Changing a minibinder against a DUF2277 domain-containing protein, step by step

The target is a DUF2277 domain-containing protein, and the sequence used may be one domain of it.
Target sequence: MCRNIRTLHNFEPPATEDEIQAAALQYVRKISGYNKPPRVNQEVFDQAVENLAQFTRELLAALEPSAPPKNREVEAEKRRAAFRRRQS
Starting binder sequence: SSSSEKVKKLIKGLKGVAKDIVTIIILRAPSDDDDNLEEVIEEVLKAAEGLIDEAADSVKNVKKVAEAAGTVLDKITENAKKIAKKKKKKKSS

Predicted structure:
Amino acid sequence: MCRNIRTLHNFEPPATEDEIQAAALQYVRKISGYNKPPRVNQEVFDQAVENLAQFTRELLAALEPSAPPKNREVEAEKRRAAFRRRQS
Amino acid sequence: SSSSEKVKKLIKGLKGVAKDIVTIIILRAPSDDDDNLEEVIEEVLKAAEGLIDEAADSVKNVKKVAEAAGTVLDKITENAKKIAKKKKKKKSS
């Protein structure tokens, strides 16, 4: 959770649902010691991944309100402007 | 107002995640007695909620929640693993 989720927080574009799910899966694999859970623990494992993903979604959403709402085109424009300054 | 409510909701969500983590770790440990597993899970979860509540008292904003959550979950994970190992040793008595 710590590294992968903190990486998602610092990711330039907002974290996608797929990235959040992957980070949650990776964390639960790490702490449980299961790469693939046995069938008897499959439901608990899947629930843990989903709940961690939900927590991560809520955390990242709450962090964004402390900054202006992000617009993907605004961030891309900043990149384009910085690139043009380097070329001139 | 909205920031305080978001922190409270995040703390509640963190407790839910902690419950899942504790359950996985304890269920992963082999045991001959299923009745003992629920008691162990509740015991570890109560300790984990105490760690979360203590961290929450010192956390006033979402940024601090993000920093504390990973550390607290790692501590909860280590405590659950220690207890799982102790239960195996006592079971073999």
């Amino acid at each position: 959770m710590c590294r992968n989720i903190r990486t998602l927080h610092n990711f330039e574009p907002p974290a996608t649902e797929d990235e959040i799910q992957a980070a949650a899966l990776q964390y639960v694999r790490k702490i449980s010691g299961y790469n693939k859970p046995p069938r008897v623990n499959q439901e608990v494992f899947d629930q843990a991944v989903e709940n961690l993903a939900q927590f991560t979604r809520e955390l990242l959403a709450a962090l964004e309100p402390s900054a202006p709402p992000k617009n993907r085109e605004v961030e891309a424009e900043k990149r384009r402007a910085a690139f043009r300054r380097r070329q001139s | 107002s909205s920031s305080s409510e978001k922190v409270k909701k995040l703390i509640k969500g963190l407790k839910g995640v902690a419950k899942d983590i504790v359950t996985i770790i304890i269920l992963r440990a082999p045991s001959d007695d299923d009745d003992n597993l629920e008691e162990v899970i509740e015991e570890v979860l109560k300790a984990a909620e105490g760690l979360i509540d203590e961290a929450a008292d010192s956390v006033k904003n979402v940024k601090k929640v993000a920093e504390a959550a990973g550390t607290v979950l790692d501590k909860i994970t280590e405590n659950a693993k220690k207890i799982a190992k102790k239960k195996k040793k006592k079971k073999s008595s």
Everything below, structures and outcomes alike, is computed rather than measured: a model's judgement of the interface, not an assay, decides each verdict.

The first step makes three changes to the starting design, which serves as the first template: Val62Ile + Thr71Gly + Lys81Phe, all in the binder's third helix. In terms of binding, the trio is predicted to be a step backward from the template. Binder Val62 lies against target Ala62 and Leu63, and Ile62 covers the same two residues. Thr71 only grazes target Arg6, and Gly71 loses even that. Lys81 has slight contact with target Ile31, while Phe81 packs firmly against it. The contacts therefore look no poorer overall, and they don't explain the decline. The template stays as it was.

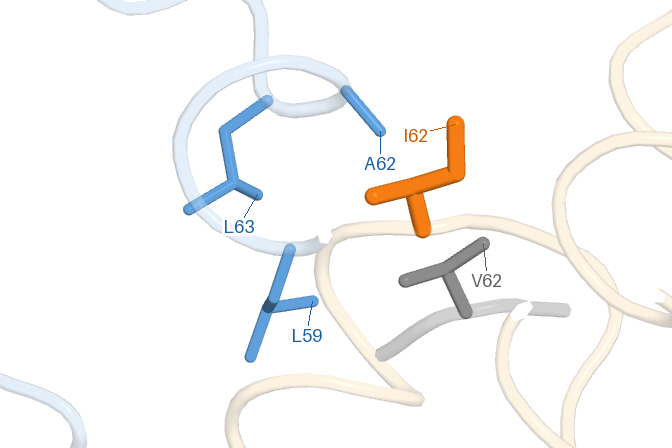
Val62Ile in close-up, with the old side chain in gray, the new one in orange, and target residues Leu59, Ala62 and Leu63 in blue. These views use one predicted model apiece and draw its polar contacts as dashes; only those that persist from model to model count as bonds in the text.

The next step combines Ser4Glu + Gly13Arg + Pro30Met: two changes in the first helix and one in the loop that follows it. This variant is predicted to bind the target better than the template does. Neither Ser4 nor Pro30 touches the target, and their replacements don't either. Position 13 is different. Gly13 has no side chain to offer and only brushes target Phe55, whereas Arg13 lies along target Gln54 and Phe55 and forms a salt bridge with target Glu58. A positive charge meeting a negative one is the likeliest reason for the gain, although the three changes were not tested apart. All three are carried forward, and this variant becomes the template.

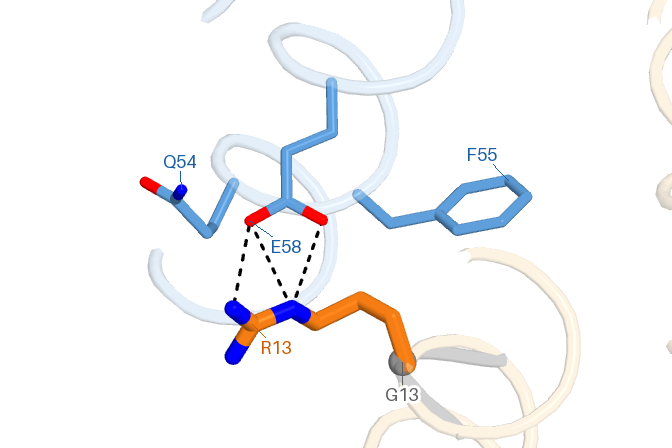
Gly13Arg in close-up, with target residues Gln54, Phe55 and Glu58.

Now take Asp20Ser + Asp35Lys, the first in the middle of helix one and the second in the loop after it. The predicted affinity reads as an improvement over the template. Asp20 packs against target Ala48 and Asn51 and hydrogen-bonds to Asn51. Ser20 is smaller and gives up the packing on Asn51, yet it keeps the hydrogen bond and the contact with Ala48. Position 35 has no contact with the target before or after. One inference is that a small, uncharged polar residue suits this neutral patch at least as well as a charged one, but Asp35Lys came along and may share in the result. Both changes are kept, and the template moves on again.

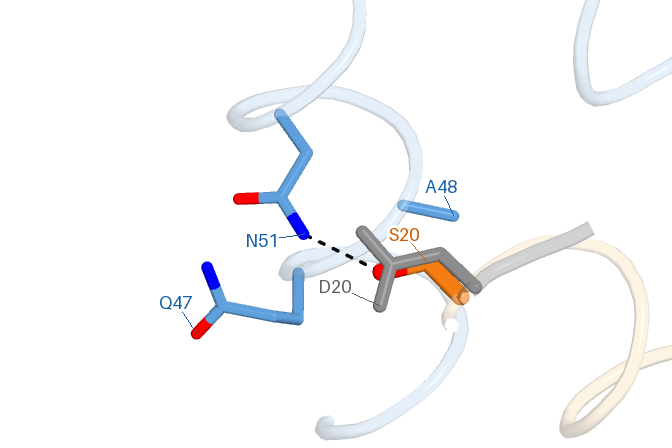
Asp20Ser in close-up, with target residues Gln47, Ala48 and Asn51.

Here the changes are Gly16Asn + Ile24Leu + Leu27His, all in the first helix. Modeling suggests that with these three the binder retains its affinity for the target, about level with the template. Ile24 sits among target Ser32, Tyr34, Asn41, Val44 and Phe45, and Leu24 keeps all of these neighbors except Asn41. Leu27 packs against target Asn41 and Val44, which His27 touches only lightly. Position 16 merely grazes target Asn51 with either residue. Leucine and isoleucine are equally greasy and nearly the same size, which probably helps the swap at 24 pass quietly. The template is unchanged.

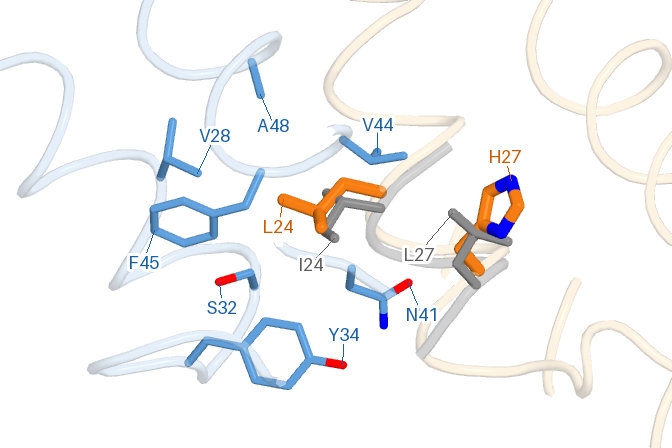
Ile24Leu and Leu27His in close-up, with target residues Val28, Ser32, Tyr34, Asn41, Val44, Phe45 and Ala48.

The following step tries Val17Ala + Leu27His + Arg28Lys, again all in helix one. With these in place, the target is predicted to be engaged worse than by the template. Val17 packs against target Asn51, Leu52 and Phe55, but the smaller Ala17 reaches only Leu52. His27 keeps target Val44 and loses Asn41. Lys28 still hydrogen-bonds to the backbone of target Ser32 and Gly33, as Arg28 does, and stays packed on Tyr34. Less nonpolar surface at 17 and 27 together may be what costs affinity. Leu27His was tolerated in the previous step, so it is hard to blame alone. The template stays.

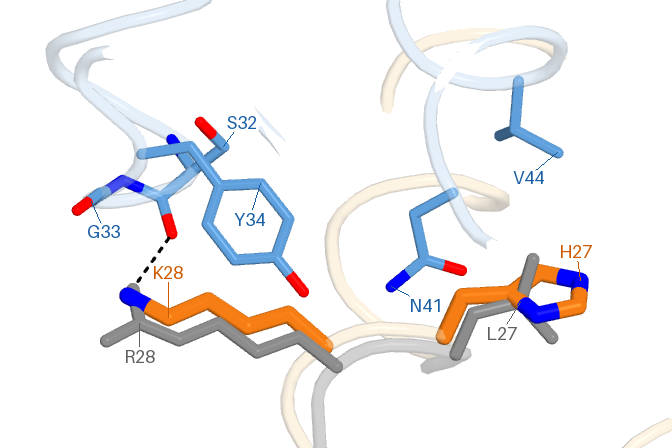
Arg28Lys and Leu27His in close-up, with target residues Ser32, Gly33, Tyr34, Asn41 and Val44.

Ile24Leu + Leu27His return in this step, now joined by Ser58Lys in the second helix. Our calculations indicate that the set is neutral toward complex formation with the target. Leu24 again holds target Ser32, Tyr34, Val44 and Phe45 without Asn41, and His27 again rests only lightly on Asn41 and Val44. Residue 58 is away from the target both as serine and as lysine. Elsewhere, the backbone of binder Asp74 gains a hydrogen bond to target Tyr27, while binder Val65 loses its packing on target Phe55. These small exchanges may simply offset one another. The template is kept.

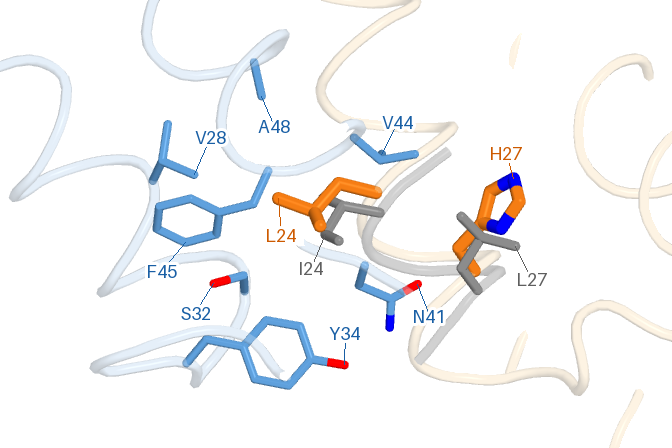
Ile24Leu and Leu27His in close-up, with target residues Val28, Ser32, Tyr34, Asn41, Val44, Phe45 and Ala48.

Next come Ile24Leu + Arg28Asn + Val62Ile, two changes in the first helix and one in the third. In terms of binding, the prediction places this variant a step behind the template. Ile62 covers target Ala62 and Leu63 just as Val62 does, and Leu24 behaves as before. The visible difference is at 28. Arg28 hydrogen-bonds to the backbone of both target Ser32 and Gly33, while Asn28 keeps only the bond to Ser32, adds one to target Tyr34, and no longer packs on Gly33. Asparagine is shorter and carries no charge, which may explain the loss, but Val62Ile was also part of an earlier set that fell behind. The template does not move.

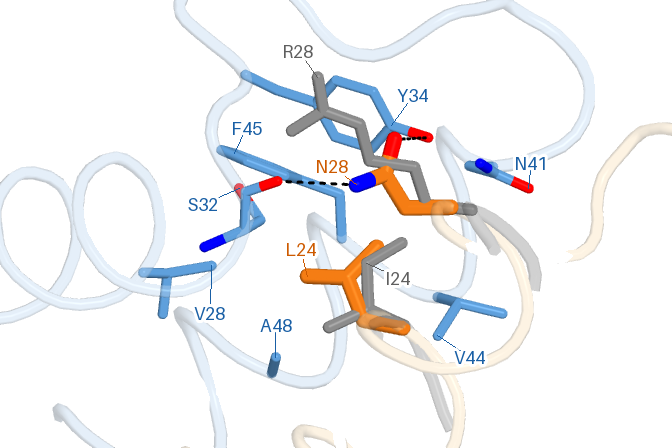
Ile24Leu and Arg28Asn in close-up, with target residues Val28, Ser32, Tyr34, Asn41, Val44, Phe45 and Ala48.

This step places three larger side chains at once: Ser20Leu in helix one, with Leu73Trp + Lys81Trp in helix three. The variant is predicted to bind the target far worse than the template. The model cannot settle on a reliable placement for the complex, so there are no new contacts to read. What was there before is clear: Ser20 hydrogen-bonds to target Asn51 and packs on Ala48, Leu73 packs on target Tyr27, and Lys81 hydrogen-bonds to the backbone of target Ile31. The added bulk is a plausible cause, though which position matters most cannot be told. The template stands.

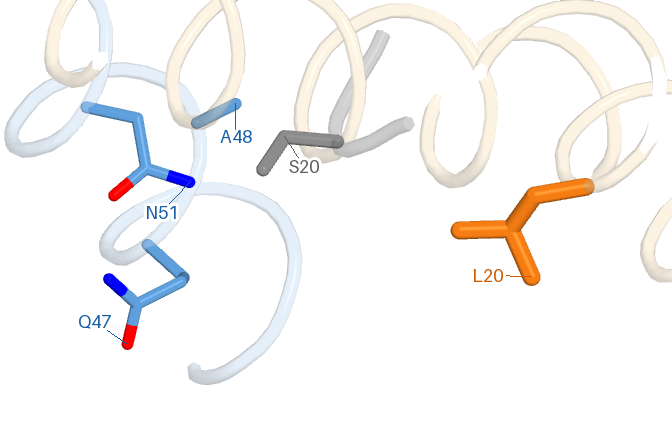
Ser20Leu in close-up, with the variant laid onto the earlier design's pose, and target residues Gln47, Ala48 and Asn51.

Consider Leu14Phe + Leu73Ile + Thr77Tyr, the first in helix one and the others in helix three. The predicted affinity shows a large decline from the template. Yet each new residue keeps its old partner: Phe14 packs on target Phe55, Ile73 on target Tyr27, and Tyr77 on target Ile31. The losses are at unchanged positions. Binder Ile21 no longer packs on target Ile31, binder Ile24 leaves target Asn41, and binder Asp74 gives up its hydrogen bond to target Tyr27. Perhaps the larger rings at 14 and 77 disturb their surroundings, but the changes were not separated. The template remains.

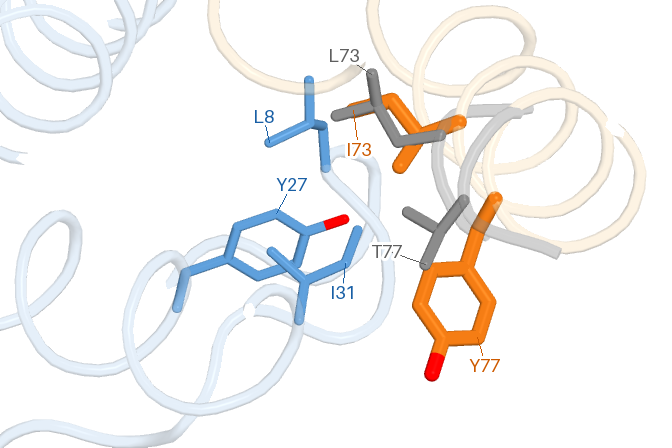
Leu73Ile and Thr77Tyr in close-up, with target residues Leu8, Tyr27 and Ile31.

Two neighbors in the first helix change together here: Gly16Asn + Val17Ala. Modeling suggests that the binder holds on to its affinity, about as strong as the template's. Asn16, like Gly16, only skims target Asn51. Ala17 keeps the packing on target Asn51 and Leu52 but gives up Phe55, and binder Arg28 loses its hydrogen bond to the backbone of target Gly33. Alanine is small but still nonpolar, so it may preserve enough of the contact to get by. The template is not replaced.

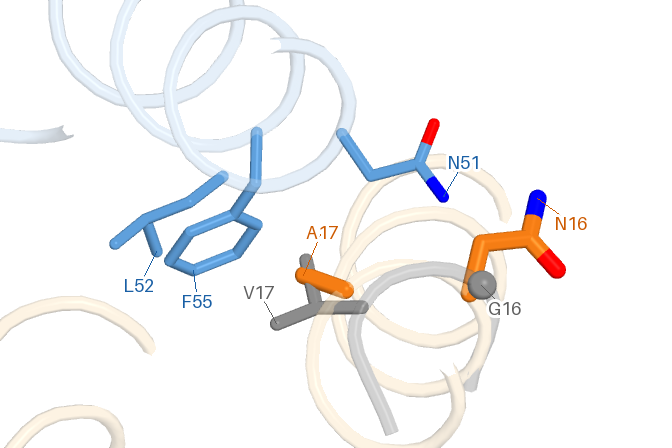
Val17Ala and Gly16Asn in close-up, with target residues Asn51, Leu52 and Phe55.

The set Val17Leu + Ile21Met + Arg28Phe alters three contact residues of helix one. With it in place, the target is predicted to be engaged far worse than by the template. Once more no dependable arrangement of the complex emerges, so only the old contacts can be discussed. Val17 packs on target Asn51, Leu52 and Phe55, Ile21 on target Tyr27 and Ile31, and Arg28 on target Gly33 and Tyr34, with hydrogen bonds to the backbone of Ser32 and Gly33. Phenylalanine has neither the charge nor the hydrogen-bonding side chain of arginine, which may be part of the problem, though the other two changes could contribute. The template is retained.

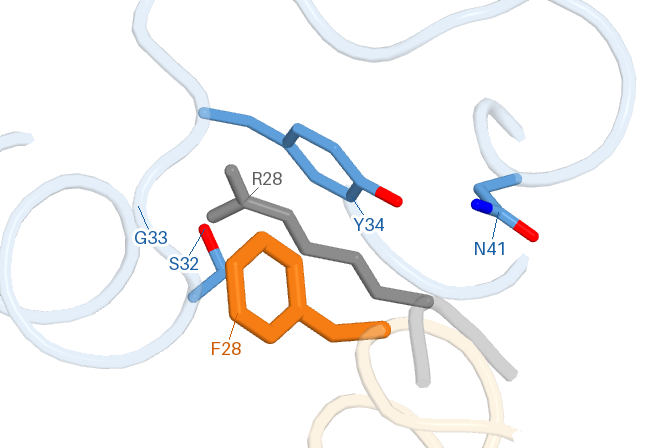
Arg28Phe in close-up, with target residues Ser32, Gly33, Tyr34 and Asn41.

In this step, Ile24Ala + Arg28Lys fall in the first helix and Asp74Asn in the third. Our calculations indicate that the three strongly disfavor complex formation with the target. Lys28 reproduces every contact of Arg28, so it gives no sign of trouble. Ala24, by contrast, is left with a faint touch on target Val44 where Ile24 had five neighbors, and Asn74 only grazes target Tyr27, to which Asp74 hydrogen-bonds. The likeliest reading is that alanine is too small to fill the space at 24, with the lost hydrogen bond possibly adding to the damage. The template stays in place.

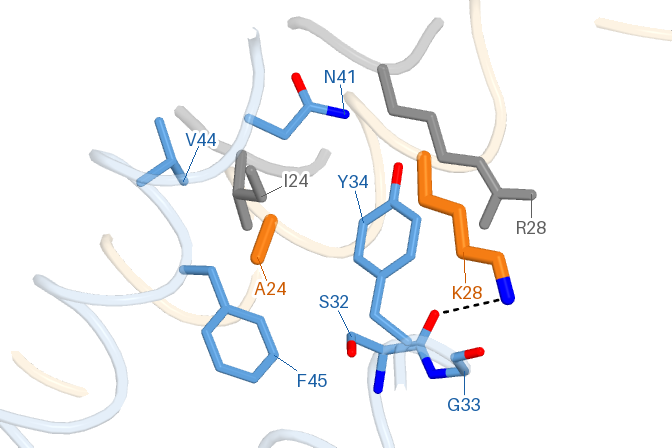
Arg28Lys and Ile24Ala in close-up, with target residues Ser32, Gly33, Tyr34, Asn41, Val44 and Phe45.

Val17Ala appears again, this time with Asp32Pro in the loop after the first helix. In terms of binding, the pair is predicted to be neither a gain nor a loss relative to the template. Ala17 keeps target Asn51 and Leu52 and drops Phe55, the same trade seen when it was paired with Gly16Asn. Residue 32 does not reach the target as aspartate or as proline. The modest loss of nonpolar surface at 17 appears affordable when the rest of the interface is intact. The template does not change.

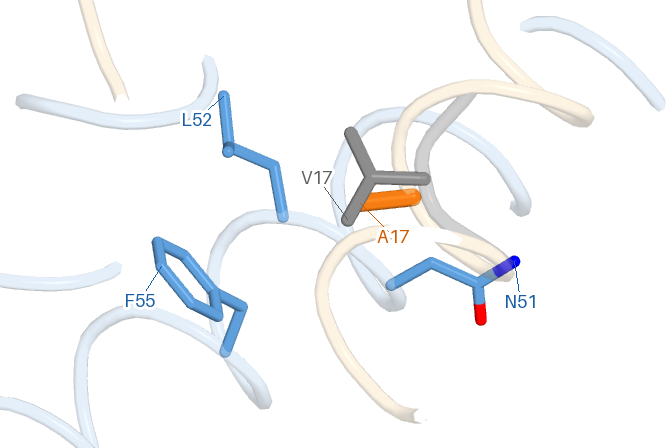
Val17Ala in close-up, with target residues Asn51, Leu52 and Phe55.

Lys15Arg + Asp32Pro pairs a first-helix position with the same loop position. This variant is predicted to bind the target about as well as the template. Neither residue touches the target before or after the change, and Lys15Arg also preserves the positive charge. With no contact made or broken at either site, an even result is unsurprising. The template carries on.

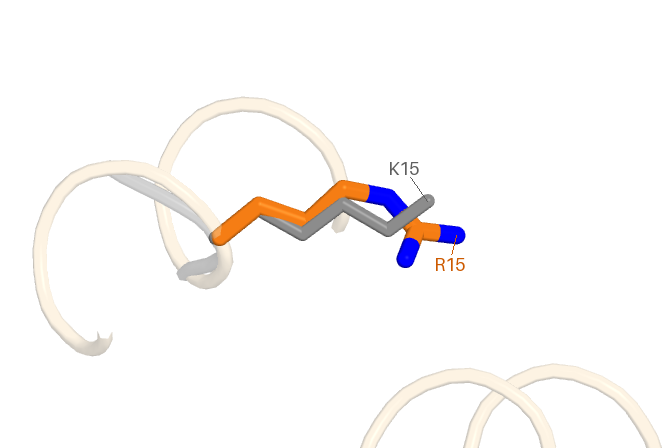
Lys15Arg in close-up, with no target residue near enough to be drawn.

The changes now are Leu10Arg + Arg13Glu + Ile21Leu, spread along the first helix. The predicted affinity falls far below the template's. The model offers no trustworthy pose, so the argument rests on what is replaced. Leu10 packs on target Phe55, Glu58 and Leu59, Arg13 forms the salt bridge with target Glu58, and Ile21 packs on target Tyr27 and Ile31. Glu13 would put a negative charge where the partner is already negative, a probable source of repulsion, but the share owed to each change is unknown. The template holds.

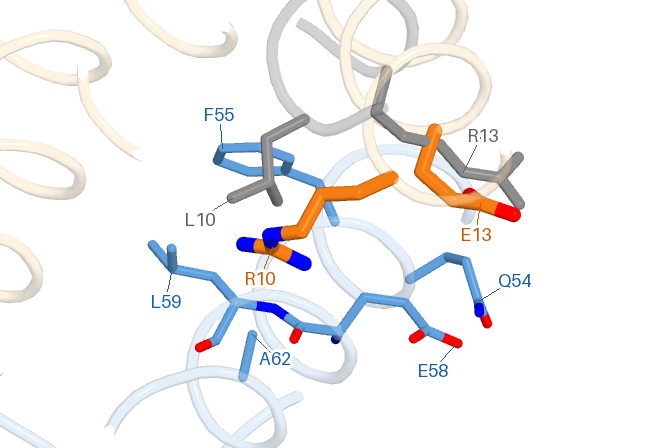
Leu10Arg and Arg13Glu in close-up, with target residues Gln54, Phe55, Glu58, Leu59 and Ala62.

Ile24Leu + Arg28Lys tests two conservative swaps in helix one. Modeling suggests that the binder retains its affinity for the target, on a par with the template. Leu24 loses only target Asn41, as it has each time. Lys28 keeps the hydrogen bond to the backbone of target Ser32 and the packing on Tyr34, but gives up both contacts with Gly33. Keeping a nonpolar residue at 24 and a positive charge at 28 probably accounts for the tolerance. The template remains the one set by Asp20Ser + Asp35Lys.

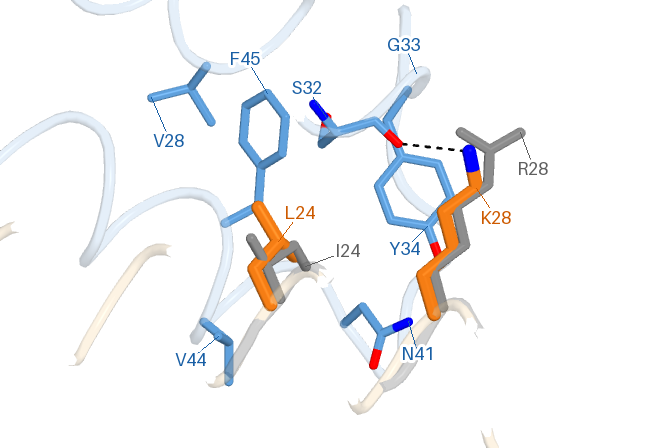
Ile24Leu and Arg28Lys in close-up, with target residues Val28, Ser32, Gly33, Tyr34, Asn41, Val44 and Phe45.

That template is the best design overall, and it is predicted to be far better than the starting one. It carries Ser4Glu, Gly13Arg, Asp20Ser, Pro30Met and Asp35Lys.
Best design sequence: SSSEEKVKKLIKRLKGVAKSIVTIIILRAMSDDDKNLEEVIEEVLKAAEGLIDEAADSVKNVKKVAEAAGTVLDKITENAKKIAKKKKKKKSS

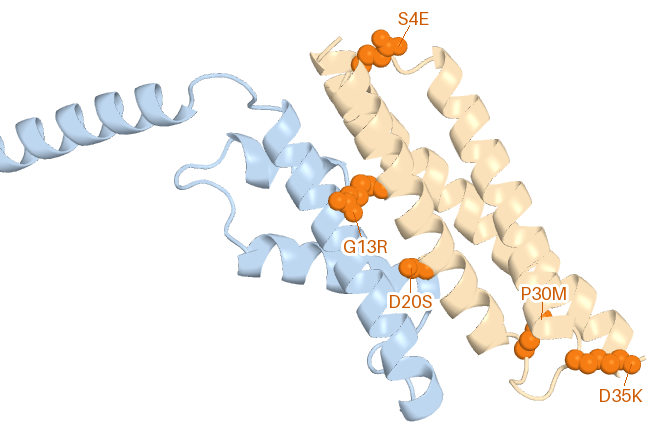
The whole complex of the best design, with the target in pale blue, the binder in pale orange, and the side chains that differ from the start as orange spheres.

What does this target want from a binder? The predictions favor a first helix that presents a nonpolar face with a few well-placed polar residues. Leu10 and Leu14 meet target Phe55, and Ile21 meets target Tyr27 and Ile31. Every set that altered one of these did far worse, though always in company. Position 24 needs a sizeable nonpolar side chain: leucine stands in for isoleucine, while alanine looks too small. Positions 17 and 27 are more forgiving, since Ala17 and His27 each pass in some combinations, but weakening both at once, alongside Arg28Lys, is predicted to cost affinity.

The polar positions have distinct needs. Position 13 favors a positive charge facing target Glu58, and a negative one there is best avoided. Position 20 appears to suit a small polar residue beside target Ala48 and Asn51. Position 28 favors a long, positively charged side chain that can reach the backbone of target Ser32; lysine can serve, whereas asparagine and phenylalanine appear only in sets that lose ground.

On the third helix, the predictions favor leaving Val62, Leu73, Asp74, Thr77 and Lys81 alone. No set that changed any of them held level, although none was tested by itself. Large aromatic residues at 73, 77 and 81 deserve particular caution. Positions away from the target, such as 15, 32 and 58, tolerate the changes tried, but those changes bring no predicted gain.